# Mutating a minibinder against an Arenimonas YceD family protein

The surface covered by this minibinder combined helices, strands and loops, with hydrophobic side chains lying beside acidic ones. It belonged to the target, a YceD family protein from an unclassified Arenimonas, possibly represented here by a single domain.

Target sequence: MSVTLPPQLDVWRMVANQRRFEGSLPLAHMPRLAGVLADAEGDCSYVVEFYRDPLKLDVMHIQLNTVFHLICQRTLERFALPVAIDQRLGLISDEAQEASLPEDMEAVLIEGHGEVSPAQLIEDELLLAVPLVPVNPDASDLDPKWSGDEAVEEEKSSPFAALKALKDNT

Starting binder: SKSESKRLFKRLDKRIEEFSDELTDDERRALRAIMNFFRSLIDRTDDEEVARELVTMLFILIIEIVEIILRRRRRQ

In silico complex, binder last:
């Protein structure tokens, strides 16, 4: 049974208490994302963790898994695209702190009392995972170990590469 | 605070830059002009929710423009 994700969180209290939230959200409840999908059927599973890492950085760690239903721009047929996201956000209170974050960690400047909407942050991450040009990957020269790794991410994050492969095969 | 919207804009900008290798100079210039226009709109608002909506509108617009570009190439 899923624990309901709070609509607002005090991130500093969440870090101090090392809070972890896990559950699922229907895609239909994400209006910005639903507007760019072929349909909003299904759920996104999430794990959202707040902690201070070994380097003493305050982190909001977002892990998401879902399936997007999209229309292939080449075949005009619907297809399903598995999406896995693993995002670490460095919580900072001063813009100068951004320079001290690892290159693979994005900064979020927290002003005021530290309130954020975790559902909106989740929707933000999912929205930017939608391919600019959805193309159903055909048989690929790439290894099936594509799970969210570089080969699968390359096709998902570089729609032109997938389109060029399709054209070259004809 | 618009920190979240600025982060989202930077990620979209990076995706467009990675995509730009497939575009002509005129197409790159057009997309860059659109990106710059939305950046100025986002910079003028103080409301994070409005800024998020602007990033969403930009993303949808970019998807549609790229689709038009690719369809024109198929007809040539």
């Amino acid at each position: 049974m899923s624990v309901t994700l709070p609509p607002q969180l005090d991130v500093w209290r969440m870090v101090a208490n090392q809070r972890r939230f896990e559950g699922s959200l229907p895609l239909a409840h994400m209006p910005r994302l639903a507007g760019v999908l072929a349909d909003a059927e299904g759920d996104c599973s999430y794990v959202v963790e707040f902690y201070r890492d070994p380097l003493k950085l305050d982190v909001m760690h977002i892990q998401l898994n879902t399936v997007f239903h999209l229309i292939c721009q080449r075949t005009l047929e619907r297809f399903a695209l598995p999406v896995a996201i693993d995002q670490r956000l460095g919580l900072i209170s001063d813009e100068a702190q951004e320079a001290s974050l690892p290159e693979d960690m994005e900064a979020v400047l927290i002003e005021g009392h530290g309130e954020v909407s975790p559902a909106q942050l989740i929707e933000d991450e999912l929205l930017l995972a939608v391919p600019l040009v959805p193309v159903n990957p055909d048989a690929s020269d790439l290894d099936p170990k594509w799970s969210g790794d570089e080969a699968v991410e390359e096709e998902k994050s570089s729609p032109f590469a997938a389109l060029k492969a399709l054209k070259d095969n004809t | 605070s618009k920190s979240e919207s600025k982060r989202l804009f930077k990620r979209l900008d990076k995706r467009i830059e990675e995509f730009s290798d497939e575009l002509t100079d005129d197409e790159r210039r057009a997309l860059r002009a659109i990106m710059n226009f939305f950046r100025s709109l986002i910079d003028r608002t103080d409301d994070e929710e409005v800024a998020r909506e602007l990033v969403t509108m930009l993303f949808i617009l970019i998807i549609e423009i790229v689709e038009i570009i690719l369809r024109r190439r198929r007809r040539q």

All structures and binding outcomes here were computed, not measured. Each variant was built on the running best, initially the starting binder, and replaced it only if predicted to be better. Mutations always refer to the binder.

## Lysine 2 to arginine

This mutation in the N-terminal loop was predicted to be neutral. The binder moved, but neither side chain made lasting contact with the target.

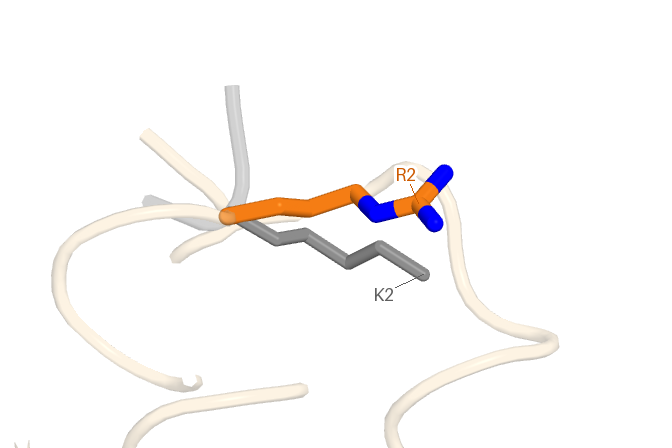
Lysine 2 (old, gray) to arginine (new, orange), with no target residue (blue in these close-ups) near enough to draw. Here and below, any dashes link polar atoms that lie close in one sampled model; only those that persist from model to model count as bonds in the text.

## Glutamate 67 to histidine

Histidine at this helix 3 position was predicted to be tolerated. It kept glutamate's contact with target Gln73 and added a hydrogen bond to the backbone of target Leu132, without an overall gain.

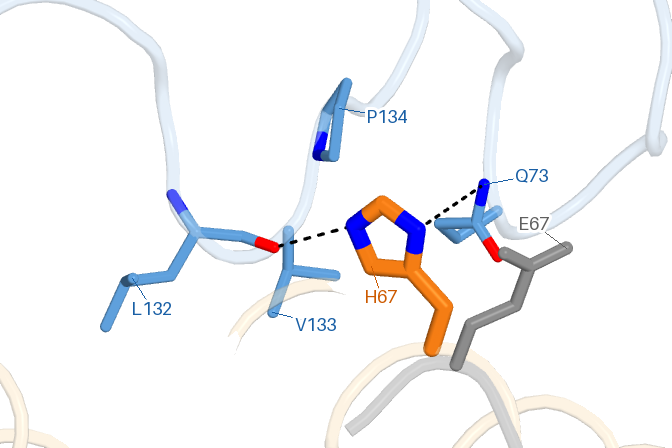
Glutamate 67 to histidine, with target Gln73, Leu132, Val133 and Pro134.

## Phenylalanine 19 to valine

Valine here in helix 1 was predicted to be deleterious. Phenylalanine had rested against target Leu132, Val133 and Phe160, and the shorter valine no longer reached Phe160. Reduced hydrophobic coverage may explain the result, although the binder also moved and lost contacts elsewhere.

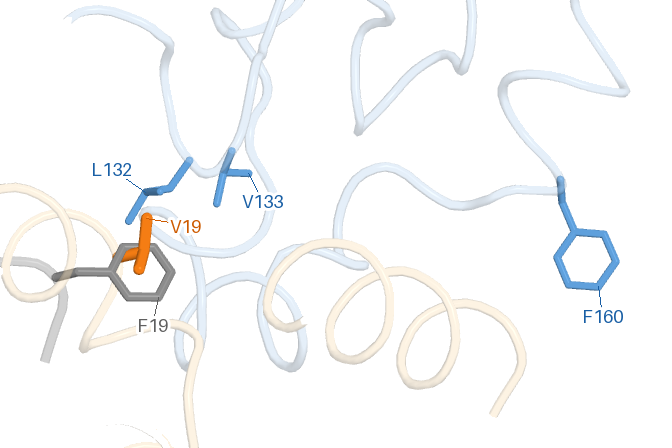
Phenylalanine 19 to valine, with target Leu132, Val133 and Phe160.

## Glutamate 22 to tyrosine, phenylalanine 59 to isoleucine

Together, these mutations were predicted to be neutral. Tyr22 in helix 1 gave up glutamate's contact with target Phe160. In helix 3, Phe59 had covered target Leu127, Leu128, Val130 and Leu132, whereas isoleucine only grazed Leu127 and Leu128. The contacts did not explain why these losses cost so little.

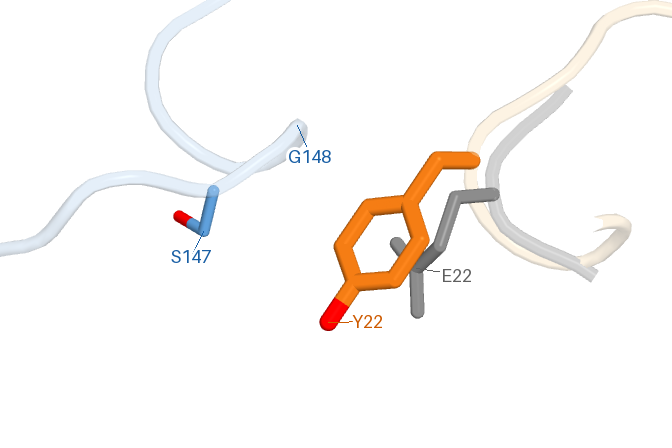
Glutamate 22 to tyrosine, with target Ser147 and Gly148.

## Leucine 8 to phenylalanine, aspartate 46 to arginine, phenylalanine 59 to leucine, arginine 71 to glutamate

The combination was predicted to be damaging. Phe8 in helix 1 added target Leu127 to leucine's contacts with Asp124 and Leu128, while Leu59 retained only target Leu127. Both charge reversals lay outside the interface. No single mutation could be blamed.

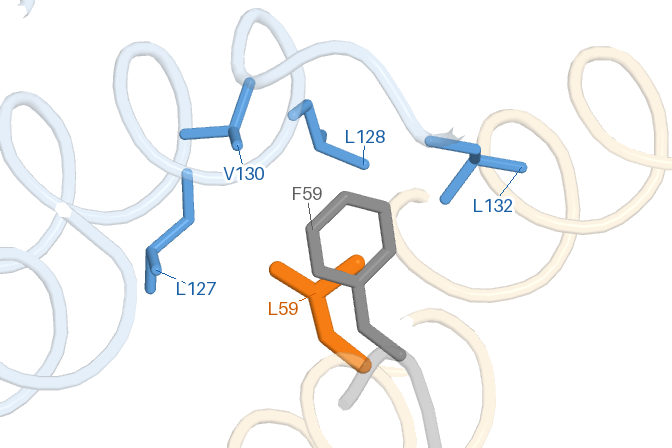
Phenylalanine 59 to leucine, with target Leu127, Leu128, Val130 and Leu132.

## Glutamate 4 to valine, phenylalanine 19 to valine

This pair was predicted to be tolerated. Glu4 had touched target Leu121 but sat near the likewise negative Asp124, which valine only brushed. Val19 again missed target Phe160. Since Val19 alone had been unfavorable, relief of charge repulsion may have offset its cost.

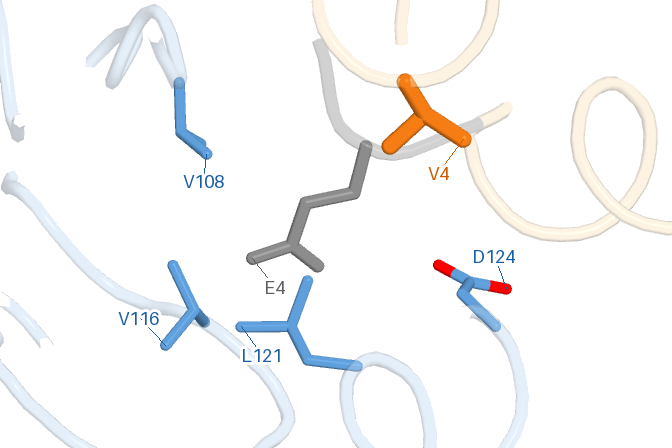
Glutamate 4 to valine, with target Val108, Val116, Leu121 and Asp124.

## Leucine 8 to phenylalanine, phenylalanine 19 to valine

These helix 1 mutations were predicted to be deleterious. Phe8 kept target Leu128 but lost Asp124, and Val19 fell short of target Phe160. Adding a ring at position 8 did not make up for removing one at 19.

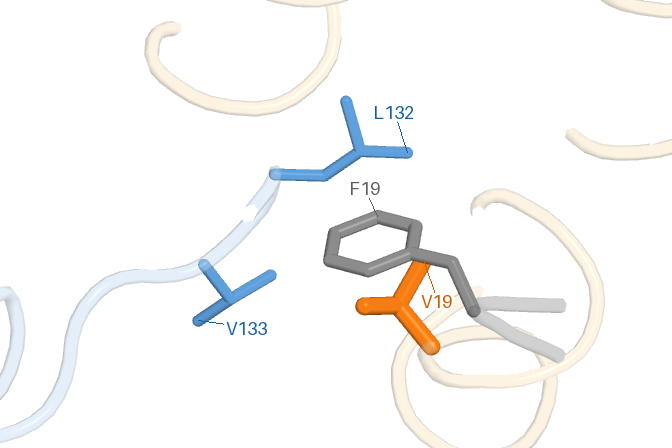
Phenylalanine 19 to valine, with target Leu132 and Val133.

## Glutamate 4 to proline

Proline was predicted to be beneficial, and this variant became the running best. It kept the contact with target Leu121, added Val108 and removed the negative charge beside Asp124. Proline fits well at the start of a helix, where its missing backbone hydrogen matters little. As the binder resettled, its Lys2 formed a salt bridge with target Glu98 and a backbone hydrogen bond with Leu109. Both charge relief and repositioning probably contributed.

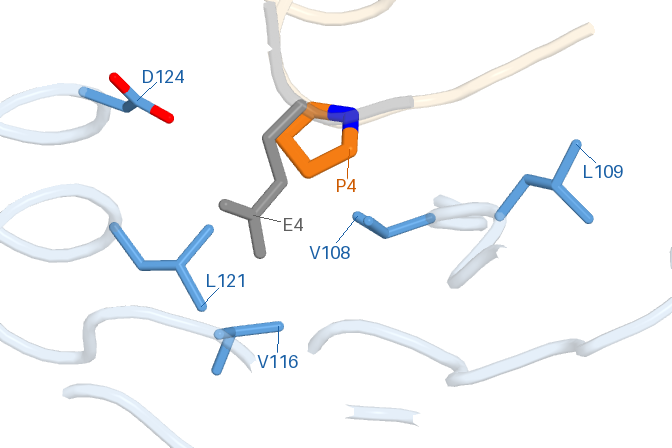
Glutamate 4 to proline, with target Val108, Leu109, Leu121 and Asp124.

## Arginine 15 to lysine, valine 66 to isoleucine

The pair was predicted to be advantageous and was carried forward in the running best. Like arginine, Lys15 in helix 1 hydrogen-bonded to the backbone of target Leu128 and Val130 and lay against Leu132. In helix 3, Val66 had only skimmed target Leu132 and Val133, while the larger isoleucine settled against Leu132. Closer packing was a plausible cause, but neither mutation was tested alone.

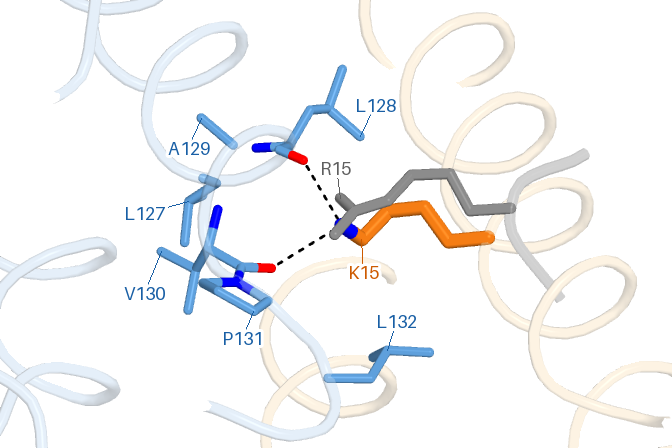
Arginine 15 to lysine, with target Leu128, Val130 and Leu132.

## Lysine 2 to proline, leucine 8 to isoleucine, isoleucine 66 to methionine, glutamate 67 to histidine

This set was predicted to be deleterious. Pro2 kept the backbone bond to target Leu109 but could not form the Glu98 salt bridge. Ile8 preserved leucine's contacts, Met66 moved from target Leu132 to Val133, and His67 again bonded to the Leu132 backbone. The lost salt bridge and altered packing were both possible causes.

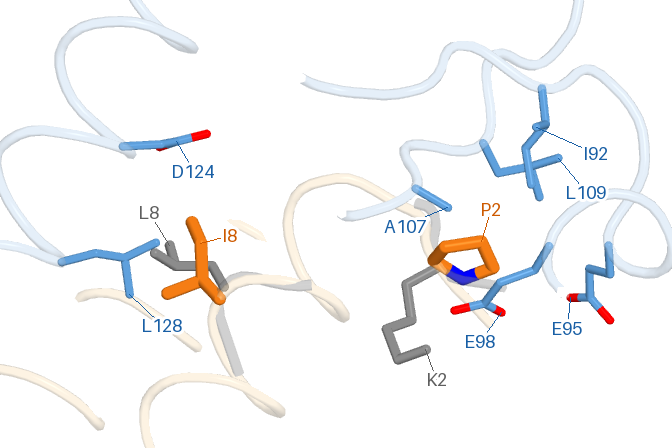
Lysine 2 to proline and leucine 8 to isoleucine, with target Glu98, Leu109, Asp124 and Leu128.

## Arginine 7 to phenylalanine

This helix 1 mutation was predicted to be neutral. Arginine had formed salt bridges with target Glu106 and Glu125, whereas the ring lay against target Ile92, Glu95, Glu98, Ala107 and Leu109. Binder Lys6, Lys10 and Arg11 gained salt bridges as Lys2 lost its own. The two arrangements appeared to be an even trade.

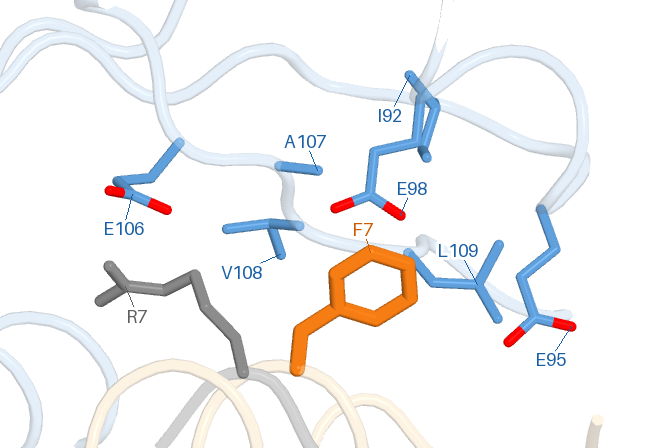
Arginine 7 to phenylalanine, with target Ile92, Glu98, Glu106, Ala107 and Leu109.

## Lysine 2 to arginine, glutamate 27 to glutamine

Both changes together were predicted to be tolerated. Arg2 preserved lysine's salt bridge to target Glu98 and backbone bond to Leu109, and also touched Ala107. Position 27 in helix 2 stayed clear of the target.

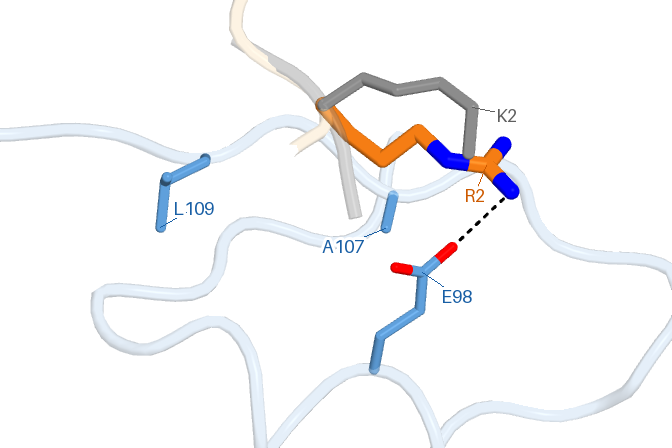
Lysine 2 to arginine, with target Glu98, Ala107 and Leu109.

## Lysine 15 to isoleucine

Isoleucine was predicted to be severely damaging, and no reliable bound arrangement emerged. Unlike lysine or arginine, its side chain cannot donate hydrogen bonds to the backbone of target Leu128 and Val130. This suggested a polar anchor amid hydrophobic surroundings.

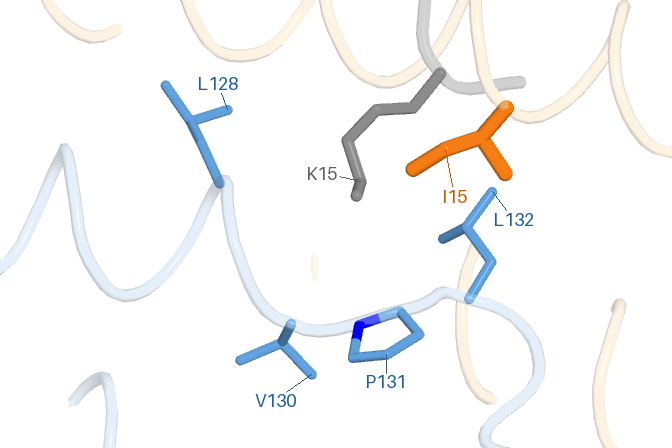
Lysine 15 to isoleucine, overlaid on the earlier complex with target Leu128, Val130, Pro131 and Leu132.

## Serine 1 to tryptophan

Tryptophan at the N-terminus was predicted to be deleterious. Serine had lightly touched target Glu95 and Leu109. In the repositioned binder, Trp1 bonded to Glu95 through its backbone, but its ring found no steady partner. The contacts offered no clear cause for the decline.

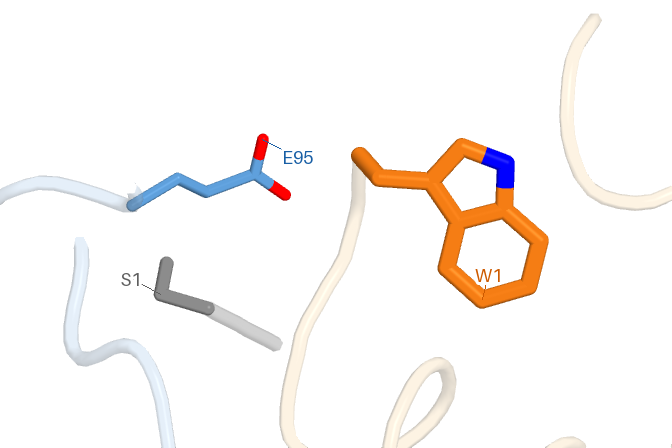
Serine 1 to tryptophan, with target Glu95.

## Leucine 12 to glutamine, glutamate 53 to isoleucine, threonine 56 to isoleucine, isoleucine 66 to methionine

These mutations were predicted to be strongly deleterious. Gln12 put a polar group where leucine had grazed target Leu128 and Leu132. Ile53 lost a faint contact with target Arg32, which Ile56 still touched, and Met66 had only a loose hold on target Leu132 and Val133. A weakened hydrophobic patch was one possible explanation.

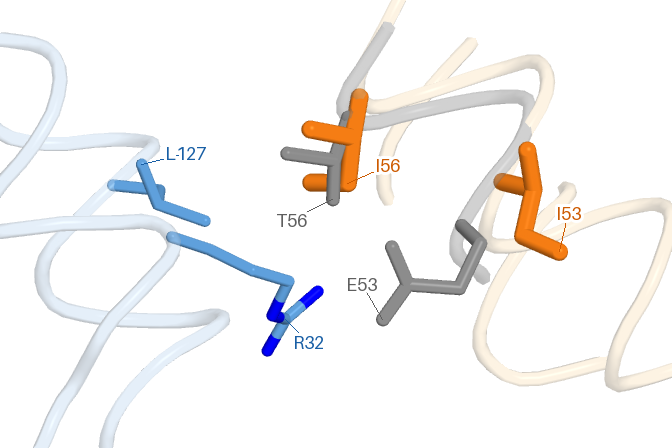
Threonine 56 to isoleucine and glutamate 53 to isoleucine, with target Arg32 and Leu127.

## Serine 3 to methionine, arginine 52 to glutamine, isoleucine 62 to methionine, glutamate 67 to leucine

The prediction for this group was that it would be highly damaging. Gln52 in helix 3 lost arginine's salt bridge to target Asp124 and only brushed Arg32 and Gln120. Met3 gained packing against target Val108 and Leu109, Met62 lost a slight contact with target Leu132, and Leu67 kept target Gln73. Losing Arg52 may have mattered, but binder Lys2 also lost its bonds.

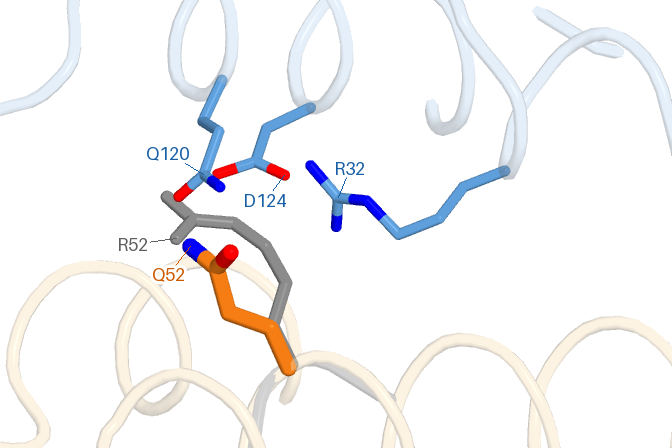
Arginine 52 to glutamine, with target Arg32, Gln120 and Asp124.

## Arginine 7 to phenylalanine, leucine 8 to phenylalanine, phenylalanine 59 to leucine, isoleucine 60 to lysine

This combination was predicted to be beneficial and became the running best. Phe7 exchanged arginine's salt bridges for packing against target Ile92, Glu98, Ala107 and Leu109. Phe8 gained target Leu127, the only partner that Leu59 retained. Lys60 replaced a contact with target Val36 with a hydrogen bond to the Gly35 backbone. Binder Lys10 and Arg11 formed salt bridges with target Glu98 and Glu125.

Phe7 alone had been neutral, and Phe8 with Leu59 had appeared in an unfavorable variant, so context probably mattered. Lys60 was new but never tested separately.

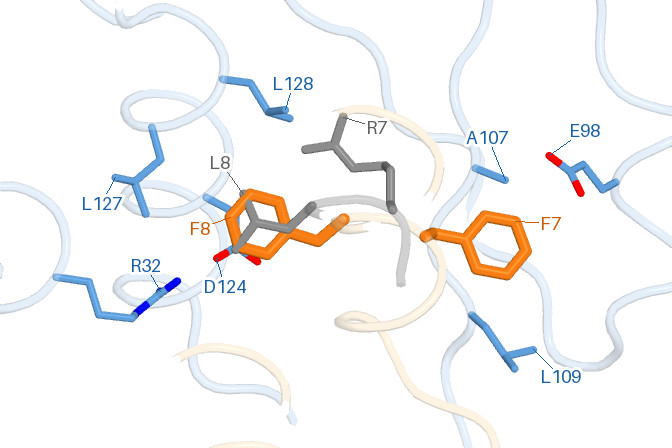
Arginine 7 to phenylalanine and leucine 8 to phenylalanine, with target Glu98, Ala107, Leu109, Asp124, Leu127 and Leu128.

## Lysine 2 to arginine, arginine 32 to glutamine

These substitutions were predicted to be neutral. Arg2 kept lysine's contact with target Leu109 and its backbone bond to Glu111, which needs no particular side chain. Binder position 32 in helix 2 remained outside the interface.

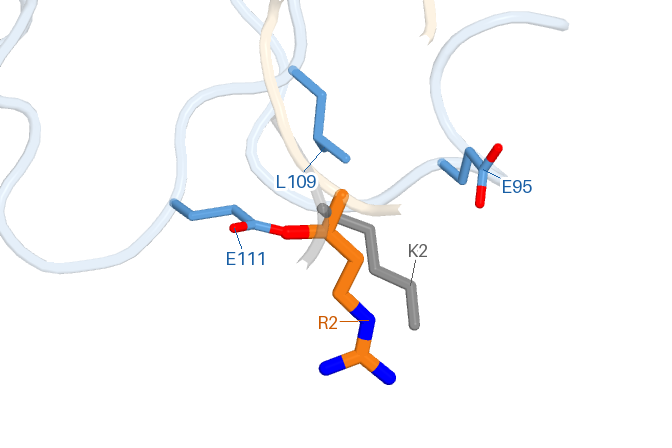
Lysine 2 to arginine, with target Glu95, Leu109 and Glu111.

## What this target wants from a binder

The overall best carried Pro4, Phe7, Phe8, Lys15, Leu59, Lys60 and Ile66. It was predicted to bind far better than the starting design, with a confidently modelled interface.

Final binder: SKSPSKFFFKRLDKKIEEFSDELTDDERRALRAIMNFFRSLIDRTDDEEVARELVTMLLKLIIEIIEIILRRRRRQ

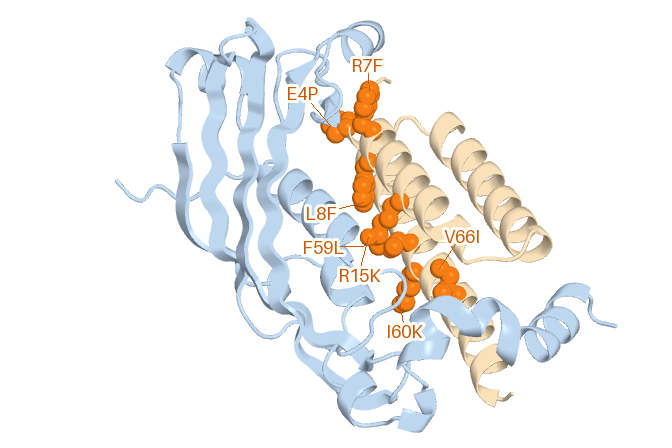
The final complex, with the target pale blue, the binder pale orange and mutated side chains as orange spheres.

The predictions favored an interface carried by helices 1 and 3. Position 15 needed a long hydrogen-bond donor, lysine or arginine, for the backbone of target Leu128 and Val130. Around it, hydrophobic binder residues Phe8, Phe19, Leu59, Ile63, Ile66 and Leu70 covered the target from Leu127 to Val133. Proline suited position 4, while Phe7 and Lys60 were favored only in combination with other changes. Positive residues at 10, 11, 14 and 52 paired with target Glu98, Glu125, Glu106 and Asp124, respectively.

The predictions argued against isoleucine at 15, valine at 19, tryptophan at 1 and a negative charge at 4. Methionine at 66 and glutamine at 12 or 52 also deserve caution, although they were seen only alongside other mutations.